Designing a Minibinder Against a HAD-Superfamily Hydrolase

The target was HAD-superfamily hydrolase, subfamily IA, variant 1.

Target sequence: MKTYTNIVFDLDGTLTDPVVGITNSFIYAMEKYGIPVPERSELLKLIGPPPLESFQEIYGLSREEATAAVRYYREFYREKGIFECSVFPGIEDLLKSLNEEGRTLMVATAKVEQFAEIVLEHFGIAKYFTCIAGSDMANTITHKSEIIKATLKRCAITDPEHTVMVGDRMHDILGAKDAGIDSIGILYGYGTREELENAGADLIAESVQDLKRILSPQV

Starting binder sequence: MKKKKSFFENFDLKQLKEYDKMSLEELEKEAKKVVEKDSNAFKLVEAVMKLKKEGKGADSFNKEELKKFLKEVVLDFNPEEVLEKKKQ

The predicted pose of the binder on its target:
Amino acid sequence: MKTYTNIVFDLDGTLTDPVVGITNSFIYAMEKYGIPVPERSELLKLIGPPPLESFQEIYGLSREEATAAVRYYREFYREKGIFECSVFPGIEDLLKSLNEEGRTLMVATAKVEQFAEIVLEHFGIAKYFTCIAGSDMANTITHKSEIIKATLKRCAITDPEHTVMVGDRMHDILGAKDAGIDSIGILYGYGTREELENAGADLIAESVQDLKRILSPQV
Amino acid sequence: MKKKKSFFENFDLKQLKEYDKMSLEELEKEAKKVVEKDSNAFKLVEAVMKLKKEGKGADSFNKEELKKFLKEVVLDFNPEEVLEKKKQ
Repeated sequence: MKTYTNIVFDLDGTLTDPVVGITNSFIYAMEKYGIPVPERSELLKLIGPPPLESFQEIYGLSREEATAAVRYYREFYREKGIFECSVFPGIEDLLKSLNEEGRTLMVATAKVEQFAEIVLEHFGIAKYFTCIAGSDMANTITHKSEIIKATLKRCAITDPEHTVMVGDRMHDILGAKDAGIDSIGILYGYGTREELENAGADLIAESVQDLKRILSPQV
Repeated sequence: MKKKKSFFENFDLKQLKEYDKMSLEELEKEAKKVVEKDSNAFKLVEAVMKLKKEGKGADSFNKEELKKFLKEVVLDFNPEEVLEKKKQ
């Protein structure tokens, strides 16, 4: 069993469950911009990608229209949505355990980096991460591979063969491949097994406990 | 390997205080100058402009209070305004 000394985590859908905050922010934006609001269950696929990309690619808005919708999204997100989330059960214990084992822990998220810092500090888990990388304030960095590469560089990681990306969406898997590192797709988030397998995940974790067994195989 | 400090733990307090000496007009010009080149400087300029519009100065706050204020500024940030300023 391969041992990873360096572990990169996605945030939304992997470390934290942001479903209430993210879906409420989309609902607010859709109402304000004037597009039909679907059932909340149909919004779950929007957890992970940048909101600008989601408005353009899924709802067919032009970039100008999507930018306006994102302004409404962020109105709600900054006031309420950013804190309408929770840490997945077992995650802090996992992070603590990996940190005690001497592993280098990092974050690579499509969320604005400073928002990710605020969320991680809010839950008291920022301390476990050597590097936190996210998108820029203007949300112009949209590719997960750029963000993964940025956190690896920031942490001076020199051994990609012992480095793994942990994420719940296909962008995490594809971004890892493009960055030259292995990937673990997790199933307790918002992506499907099919999505993660089709993207070519090297491993699949069924739960946080299963992820712990994969990352710390000595039991 | 040790944690790399976040913007909120490692912001340039000296630079922030230098911006606090500038007028709102000077700060608006500085914001346009740095918005694409130095996102950390841009955040400091925006924070100082917000304080000045509220009739406050950075000297009214200790470092921890400034950190809390900077988190509020980041949360209030409007990305559409940044994109519009880059086009100008």

All structures and outcomes described here were computed, not measured.

Candidate 1. E36I replaced a glutamate in the binder's second helix with a branched hydrophobic residue. The starting design, serving as the first parent, could not be placed reliably on the target, so Glu36 had no assignable partners. Scoring E36I suggested poorer predicted binding, and it was dropped. The variant's placement was also uncertain, leaving no contacts to explain the decline.

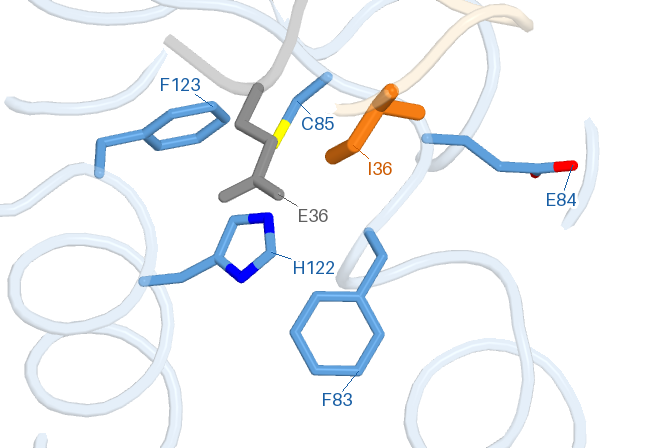
E36I near target Phe83, Glu84 and His122, with the old binder overlaid on the new pose; close-ups show old side chains in gray, new ones in orange and target residues in blue. Only one of the repeated predictions is pictured each time, with dashes for its possible hydrogen bonds; the description keeps to bonds found in a majority of the models.

Candidate 2. L83N put a polar amide in the binder's fifth helix, where Leu83 likewise had no defined partners. The L83N variant was predicted to bind less strongly, and the parent stayed. No dependable binding mode emerged from which to infer a cause.

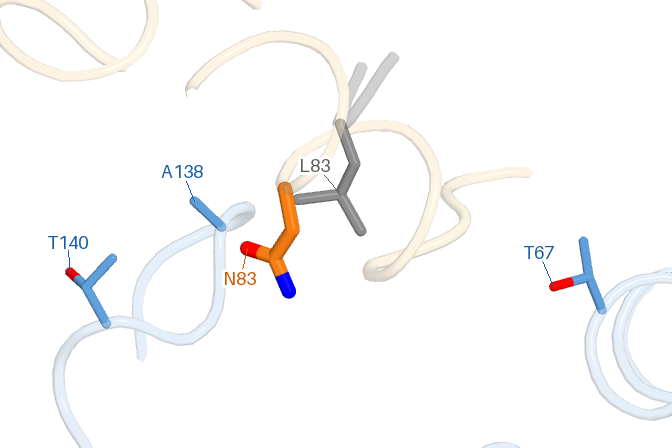
L83N with target Thr67, Ala138 and Thr140.

Candidate 3. L75W/D76Y placed two aromatic rings in the binder's fourth helix, replacing a leucine and an aspartate whose contacts were unknown. Against the parent, the pair was predicted to make a poorer binder and was discarded. The added aromatic surface did not settle the binder onto any site.

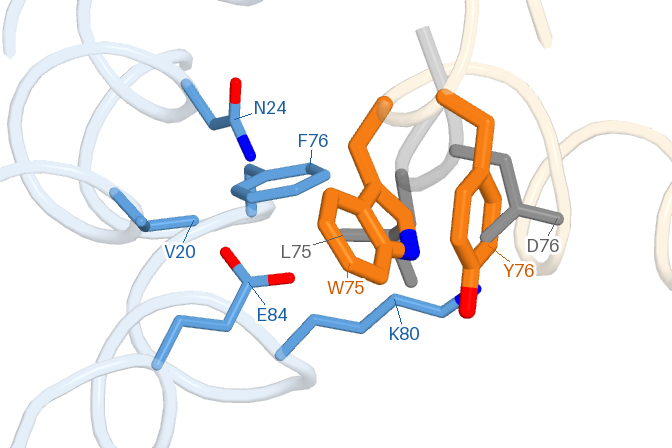
L75W/D76Y near target Val20, Asn24 and Phe76, with the old binder overlaid on the new pose.

Candidate 4. K43I exchanged a flexible, charged residue in the binder's third helix, again without assignable partners, for isoleucine. The prediction on this target was a large improvement, and the variant became the parent. The binder now adopted a well-defined position, with Ile43 against target Gln114 and Met137. Isoleucine plausibly offered the methionine a compact nonpolar partner without the cost of burying a charge.

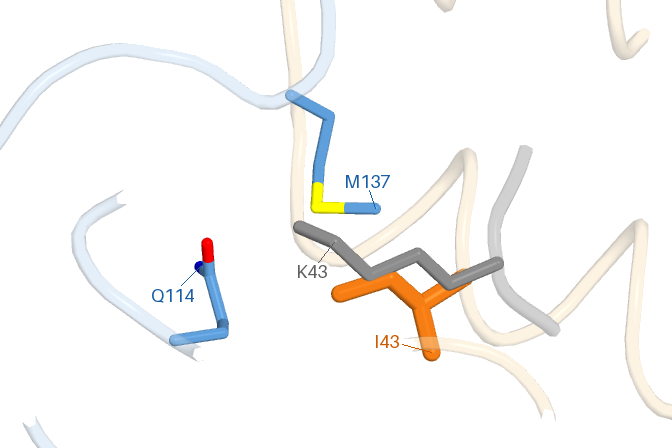
K43I with target Gln114 and Met137.

Candidate 5. F8R/E81Y/L83F altered the binder's N-terminal loop and fifth helix. Phe8 had rested against target Gln114, Glu117 and Ile118, while binder Glu81 had no consistent partner and Leu83 grazed target Ala138. The predicted affinity trailed the parent's by a wide margin, and the set was rejected. The complex was no longer well defined. Replacing a ring beside target Ile118 with a charge may have contributed, although the three effects could not be separated.

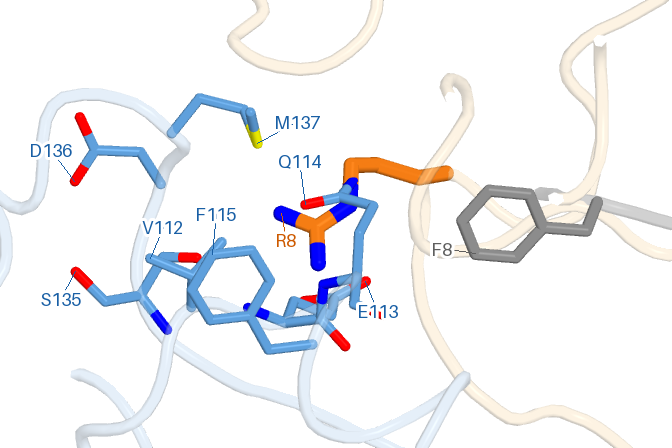
F8R near target Glu113, Gln114 and Phe115, with the variant overlaid on the parent's pose.

Candidate 6. E36N shortened and neutralized a second-helix residue of the binder that lay against target Thr140. Scoring left the predicted binding essentially unchanged, so the parent was retained. Asn36 made no persistent contact with the target, which implied that the glutamate's contact had contributed little.

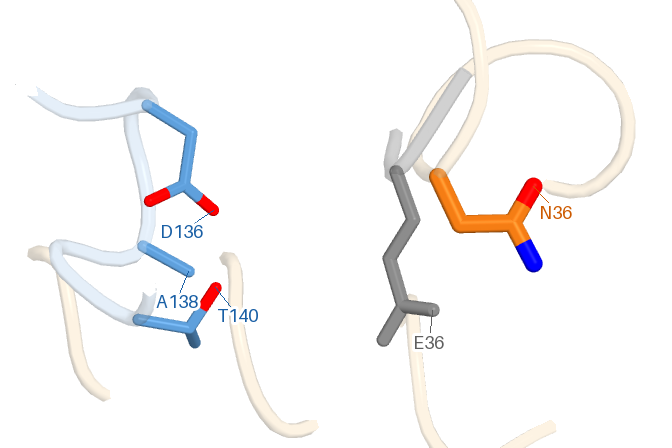
E36N with target Asp136, Ala138 and Thr140.

Candidate 7. F77D/E81F changed binder Phe77, which met target Met137 from the loop between the fourth and fifth helices, and the unengaged binder Glu81. The variant was expected to bind much less strongly and was set aside. Its position on the target became uncertain. Aspartate is a poor partner for methionine's nonpolar side chain, a reasonable explanation, though the new ring at binder position 81 could also have mattered.

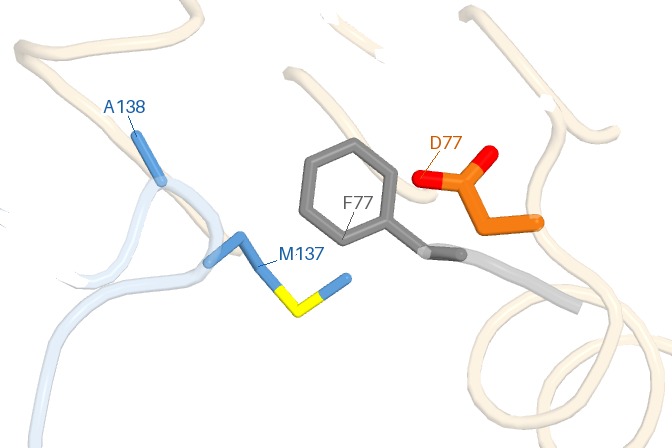
F77D near target Met137 and Ala138, with the variant overlaid on the parent's pose.

Candidate 8. E9P/V74M/E81D spanned three parts of the binder. Loop residue Glu9 had sat near the similarly charged target Glu121, fourth-helix Val74 had nestled against target Gln114, Phe115 and Ile118, and binder Glu81 had lacked a regular partner. Against the parent, the set was predicted to make a far poorer binder and was dropped. No reliable docking remained. Methionine may have overfilled the valine's space, or proline may have distorted the loop, outweighing any relief of charge repulsion.

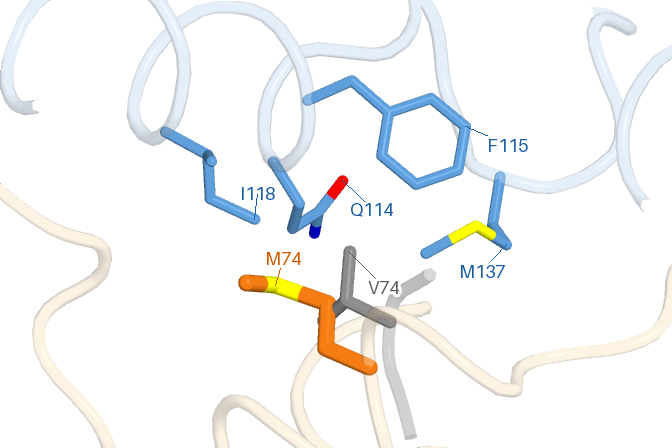
V74M with target Gln114, Phe115, Ile118 and Met137.

Candidate 9. E72K/F77M/L83N reversed the charge of a fourth-helix binder residue with no stable partner, replaced the ring against target Met137, and removed the leucine brushing target Ala138. The predicted result was a large improvement, and all three substitutions entered the parent. Binder Lys72 remained unengaged, Met77 kept the contact with target Met137, and binder Asn83 lightly touched target Ala138 and Thr140. Elsewhere, binder Phe7, Glu80 and Lys86 gained contacts with target Gln114, Val70 and Thr140, respectively, while binder Ser39 left target Met137. A flexible methionine may have let the interface settle, but no single substitution could be credited. L83N alone had been unfavorable in the starting design.

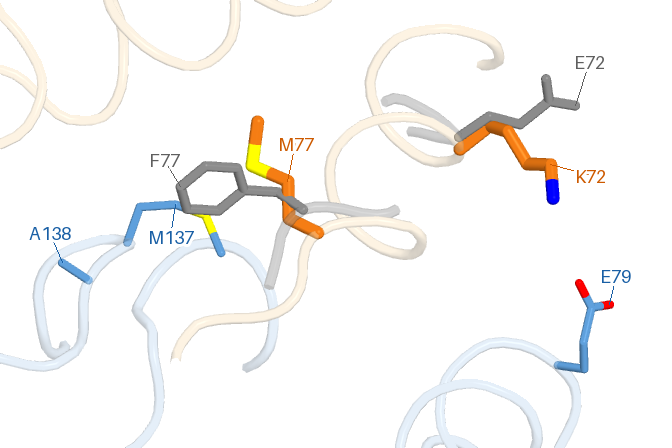
F77M and E72K with target Glu79, Met137 and Ala138.

Candidate 10. K3Q/M77Y/N83Q changed binder loop residue Lys3, which lay against target Lys127 and Thr130, together with the methionine on target Met137 and the asparagine skimming target Ala138 and Thr140. The computed affinity fell far short of the parent's, and the set was rejected. Binder Gln3 and Gln83 hydrogen-bonded to the backbones of target Lys127 and Ala138, respectively, and the tyrosine still met target Met137. Other contacts appeared too, but binder Phe7, Pro79 and Glu80 lost their packing against target Gln114, Phe115 and Val70. The gains apparently did not repay those losses.

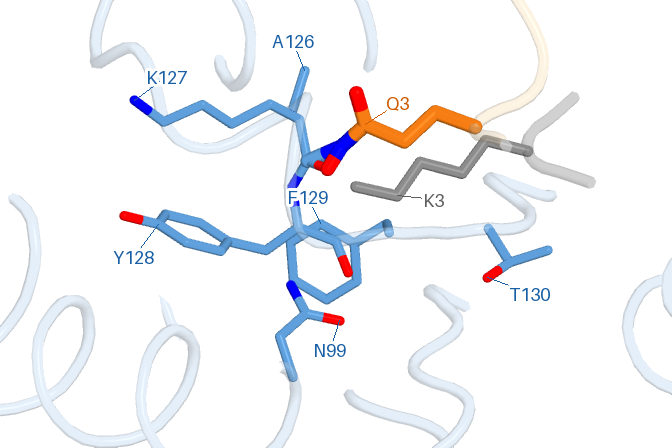
K3Q with target Lys127, Tyr128 and Thr130.

Candidate 11. F8Q/I43W/V82I replaced three hydrophobic binder residues. Phe8 had contacted target Gln114 and Ile118, binder Ile43 had met target Gln114 and Met137, and fifth-helix Val82 had touched target Ala138. Scoring pointed to much poorer modelled binding, so the parent stood. The binder could no longer be placed with confidence. Glutamine may have supplied too little nonpolar surface and tryptophan too much bulk, though neither was tested alone.

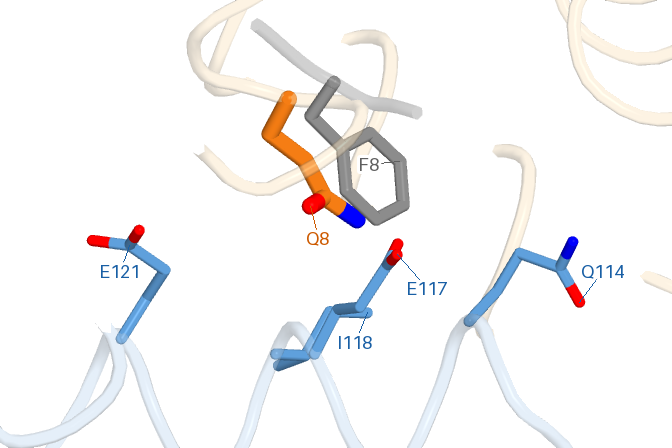
F8Q with target Gln114, Glu117, Ile118 and Glu121.

Candidate 12. K4E/L75Y/M77F changed binder loop residue Lys4, whose backbone hydrogen-bonded to that of target Thr130, along with the leucine against target Ile82 and Ile118 and the methionine against target Met137. The variant was predicted to bind far less strongly and was not kept. Binder Glu4 preserved the backbone bond, touched target Cys131 and formed a salt bridge with target Arg154. Binder Tyr75 hydrogen-bonded to the backbones of target Arg78 and Glu79 but left target Ile118, while binder Phe77 retained target Met137 and bonded through its backbone to target Arg74. However, binder Lys3, Ser6 and Pro79 lost their respective contacts with target Lys127, Glu121 and Phe115. The larger rings perhaps shifted the binder, a reminder to judge attractive local bonds against the whole interface.

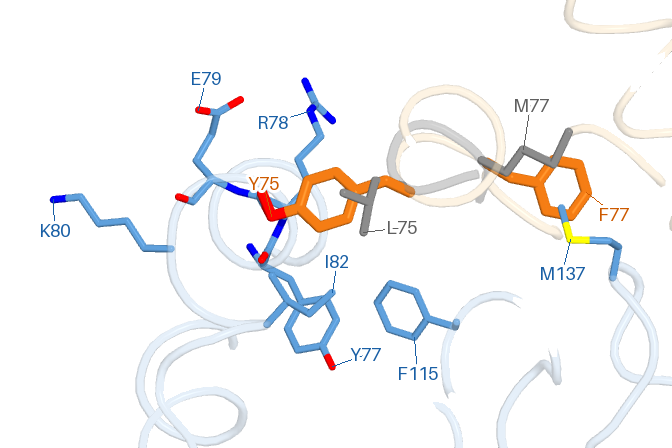
L75Y and M77F with target Arg78, Glu79, Ile82, Phe115 and Met137.

Candidate 13. I43N/V82Y exchanged the binder's isoleucine on target Gln114 and Met137 for an amide, and its valine on target Ala138 for a large ring. Against the parent, the pair was predicted to give a much poorer binder and was discarded. The modelled arrangement became unreliable. Asparagine is fairly close to isoleucine in size, so lost hydrophobicity was a plausible cause, as was crowding by tyrosine.

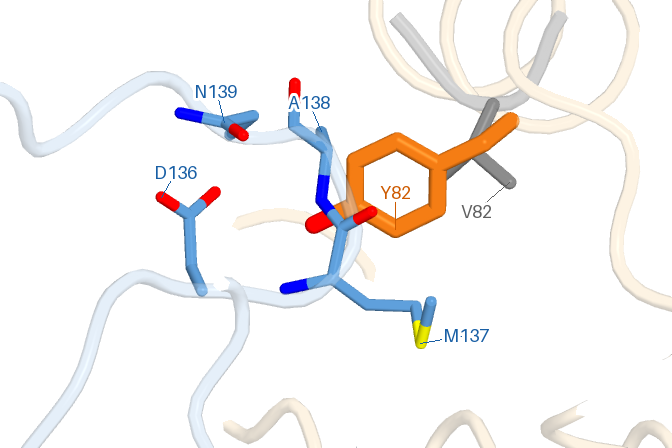
V82Y near target Met137, Ala138 and Asn139, with the variant overlaid on the parent's pose.

Candidate 14. I43Q/N78V replaced the same isoleucine, together with binder loop residue Asn78, which leaned on target Arg74. The computed result was a severe impairment, and the parent was kept. Again no trustworthy complex emerged. This fitted a preference for nonpolar packing at binder position 43, although valine might also have strained the loop.

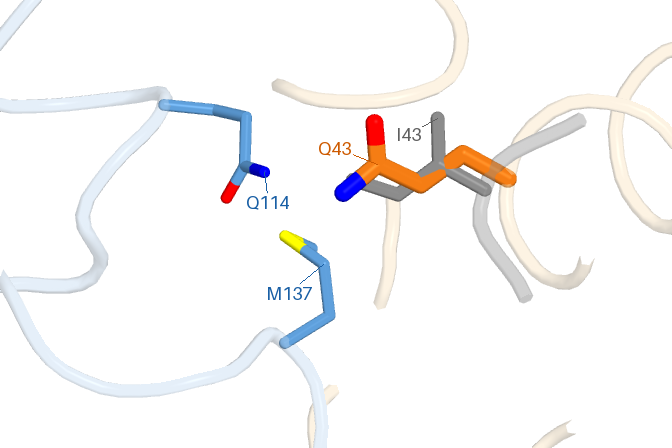
I43Q with target Gln114 and Met137.

Candidate 15. K2L/F8Q/N78E altered three binder loop residues: a lysine just reaching target Thr130, the ring on target Gln114 and Ile118, and the asparagine beside target Arg74. The expected affinity lay far below the parent's, and the set was dropped. The binder lost its defined placement, as it had whenever Phe8 was replaced. That recurrence suggested an anchoring role for the ring without isolating it.

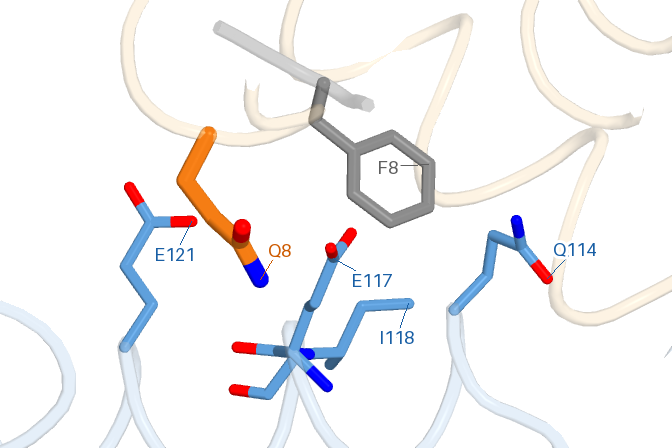
F8Q with target Gln114, Glu117, Ile118 and Glu121.

Candidate 16. K37E/K86R changed two binder lysines, one in the second helix with no lasting target contact and one in the fifth helix against target Thr140. Scoring indicated better predicted binding, and both substitutions were carried forward. Binder Glu37 remained unengaged, and Arg86 still lay against target Thr140. These contacts did not explain the gain.

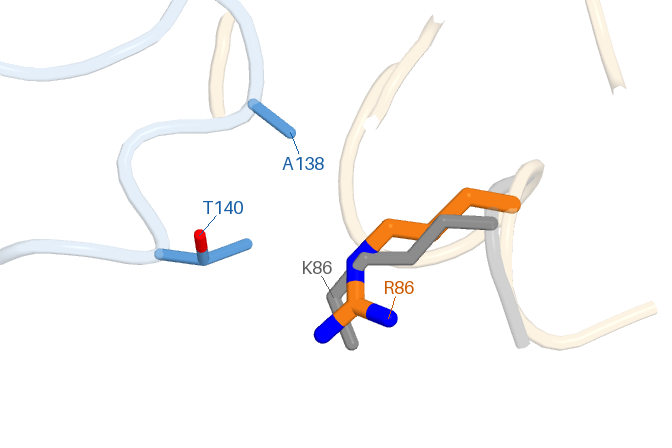
K86R with target Ala138 and Thr140.

Candidate 17. K4Q/M77R/E84K replaced the binder's lysine on target Thr130, its methionine on target Met137, and a fifth-helix glutamate salt-bridged to target Arg63. The variant was expected to bind much more weakly and was rejected. Its docking was too uncertain to assign contacts. Likely liabilities were a charge beside target Met137 and the conversion of attraction to target Arg63 into repulsion.

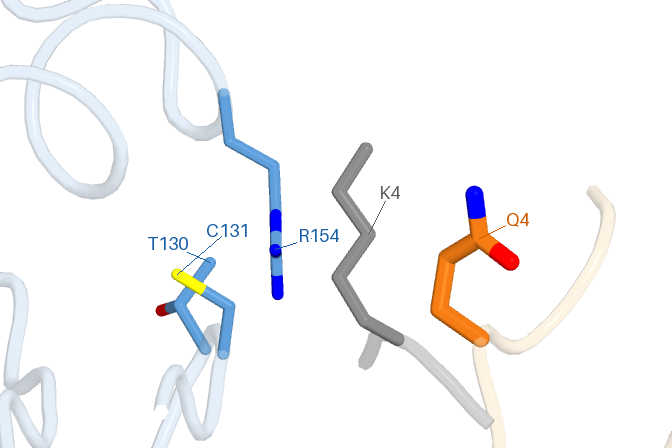
K4Q near target Thr130, Cys131 and Arg154, with the variant overlaid on the parent's pose.

Candidate 18. M1A trimmed the binder's first residue, which had no regular partner on the target. Against the parent, it was predicted to leave binding about the same and was not adopted. Ala1 only brushed target Thr104 and Thr130, consistent with a peripheral role for the chain's tip.

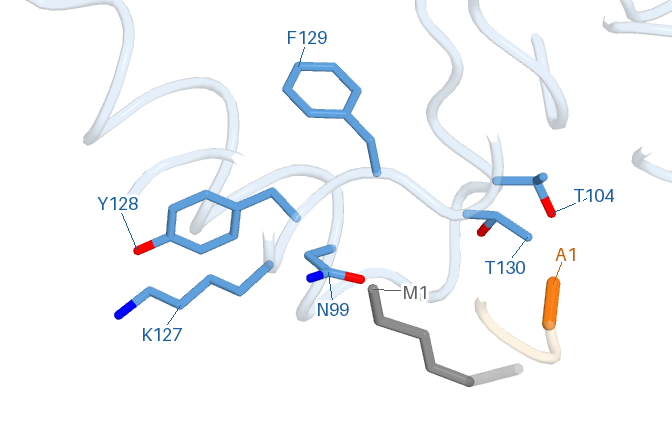
M1A with target Thr104, Lys127 and Thr130.

The best design overall was candidate 16, which carried K37E/K43I/E72K/F77M/L83N/K86R. It had a confidently modelled interface and was predicted to bind far better than the starting design.

Final binder sequence: MKKKKSFFENFDLKQLKEYDKMSLEELEKEAKKVVEEDSNAFILVEAVMKLKKEGKGADSFNKEELKKFLKKVVLDMNPEEVNEKRKQ

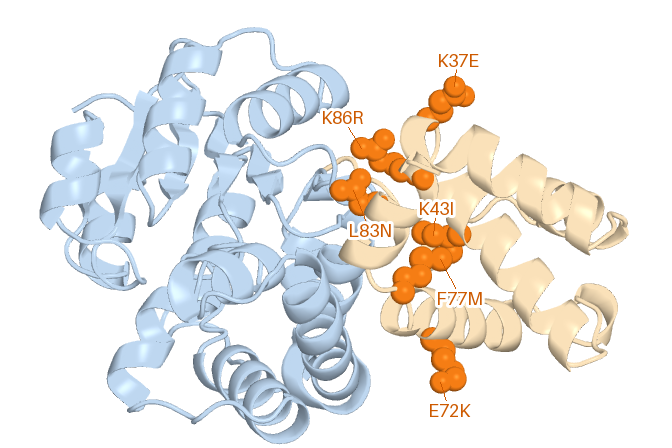
The whole final complex, with the target in pale blue, the binder in pale orange and side chains that differ from the start as orange spheres.

The predictions favored well-fitted nonpolar side chains over target Gln114, Phe115, Ile118 and Met137. The clearest case was isoleucine at binder position 43, the only substitution to give a gain on its own. Phenylalanine at 8, valine at 74, leucine at 75 and methionine at 77 completed the binder's patch, with Pro79 against target Phe115 and binder Val82 against target Ala138. Support for these came only from modelled contacts and combined substitutions.

Around that patch, the favored design used complementary polar groups. Binder Asp76, Glu80, Glu81 and Glu84 formed salt bridges with target Arg78, Arg74, Arg71 and Arg63, respectively. Binder Ser6 and Lys71 engaged target Glu121, and the backbone of binder Lys4 paired with that of target Thr130.

The predictions disfavored binders with polar or very bulky residues at 43, charges at 77, no ring at 8, or a lysine at 84 facing target Arg63. They also went against candidates that gained hydrogen bonds while giving up established packing, notably on target Phe115.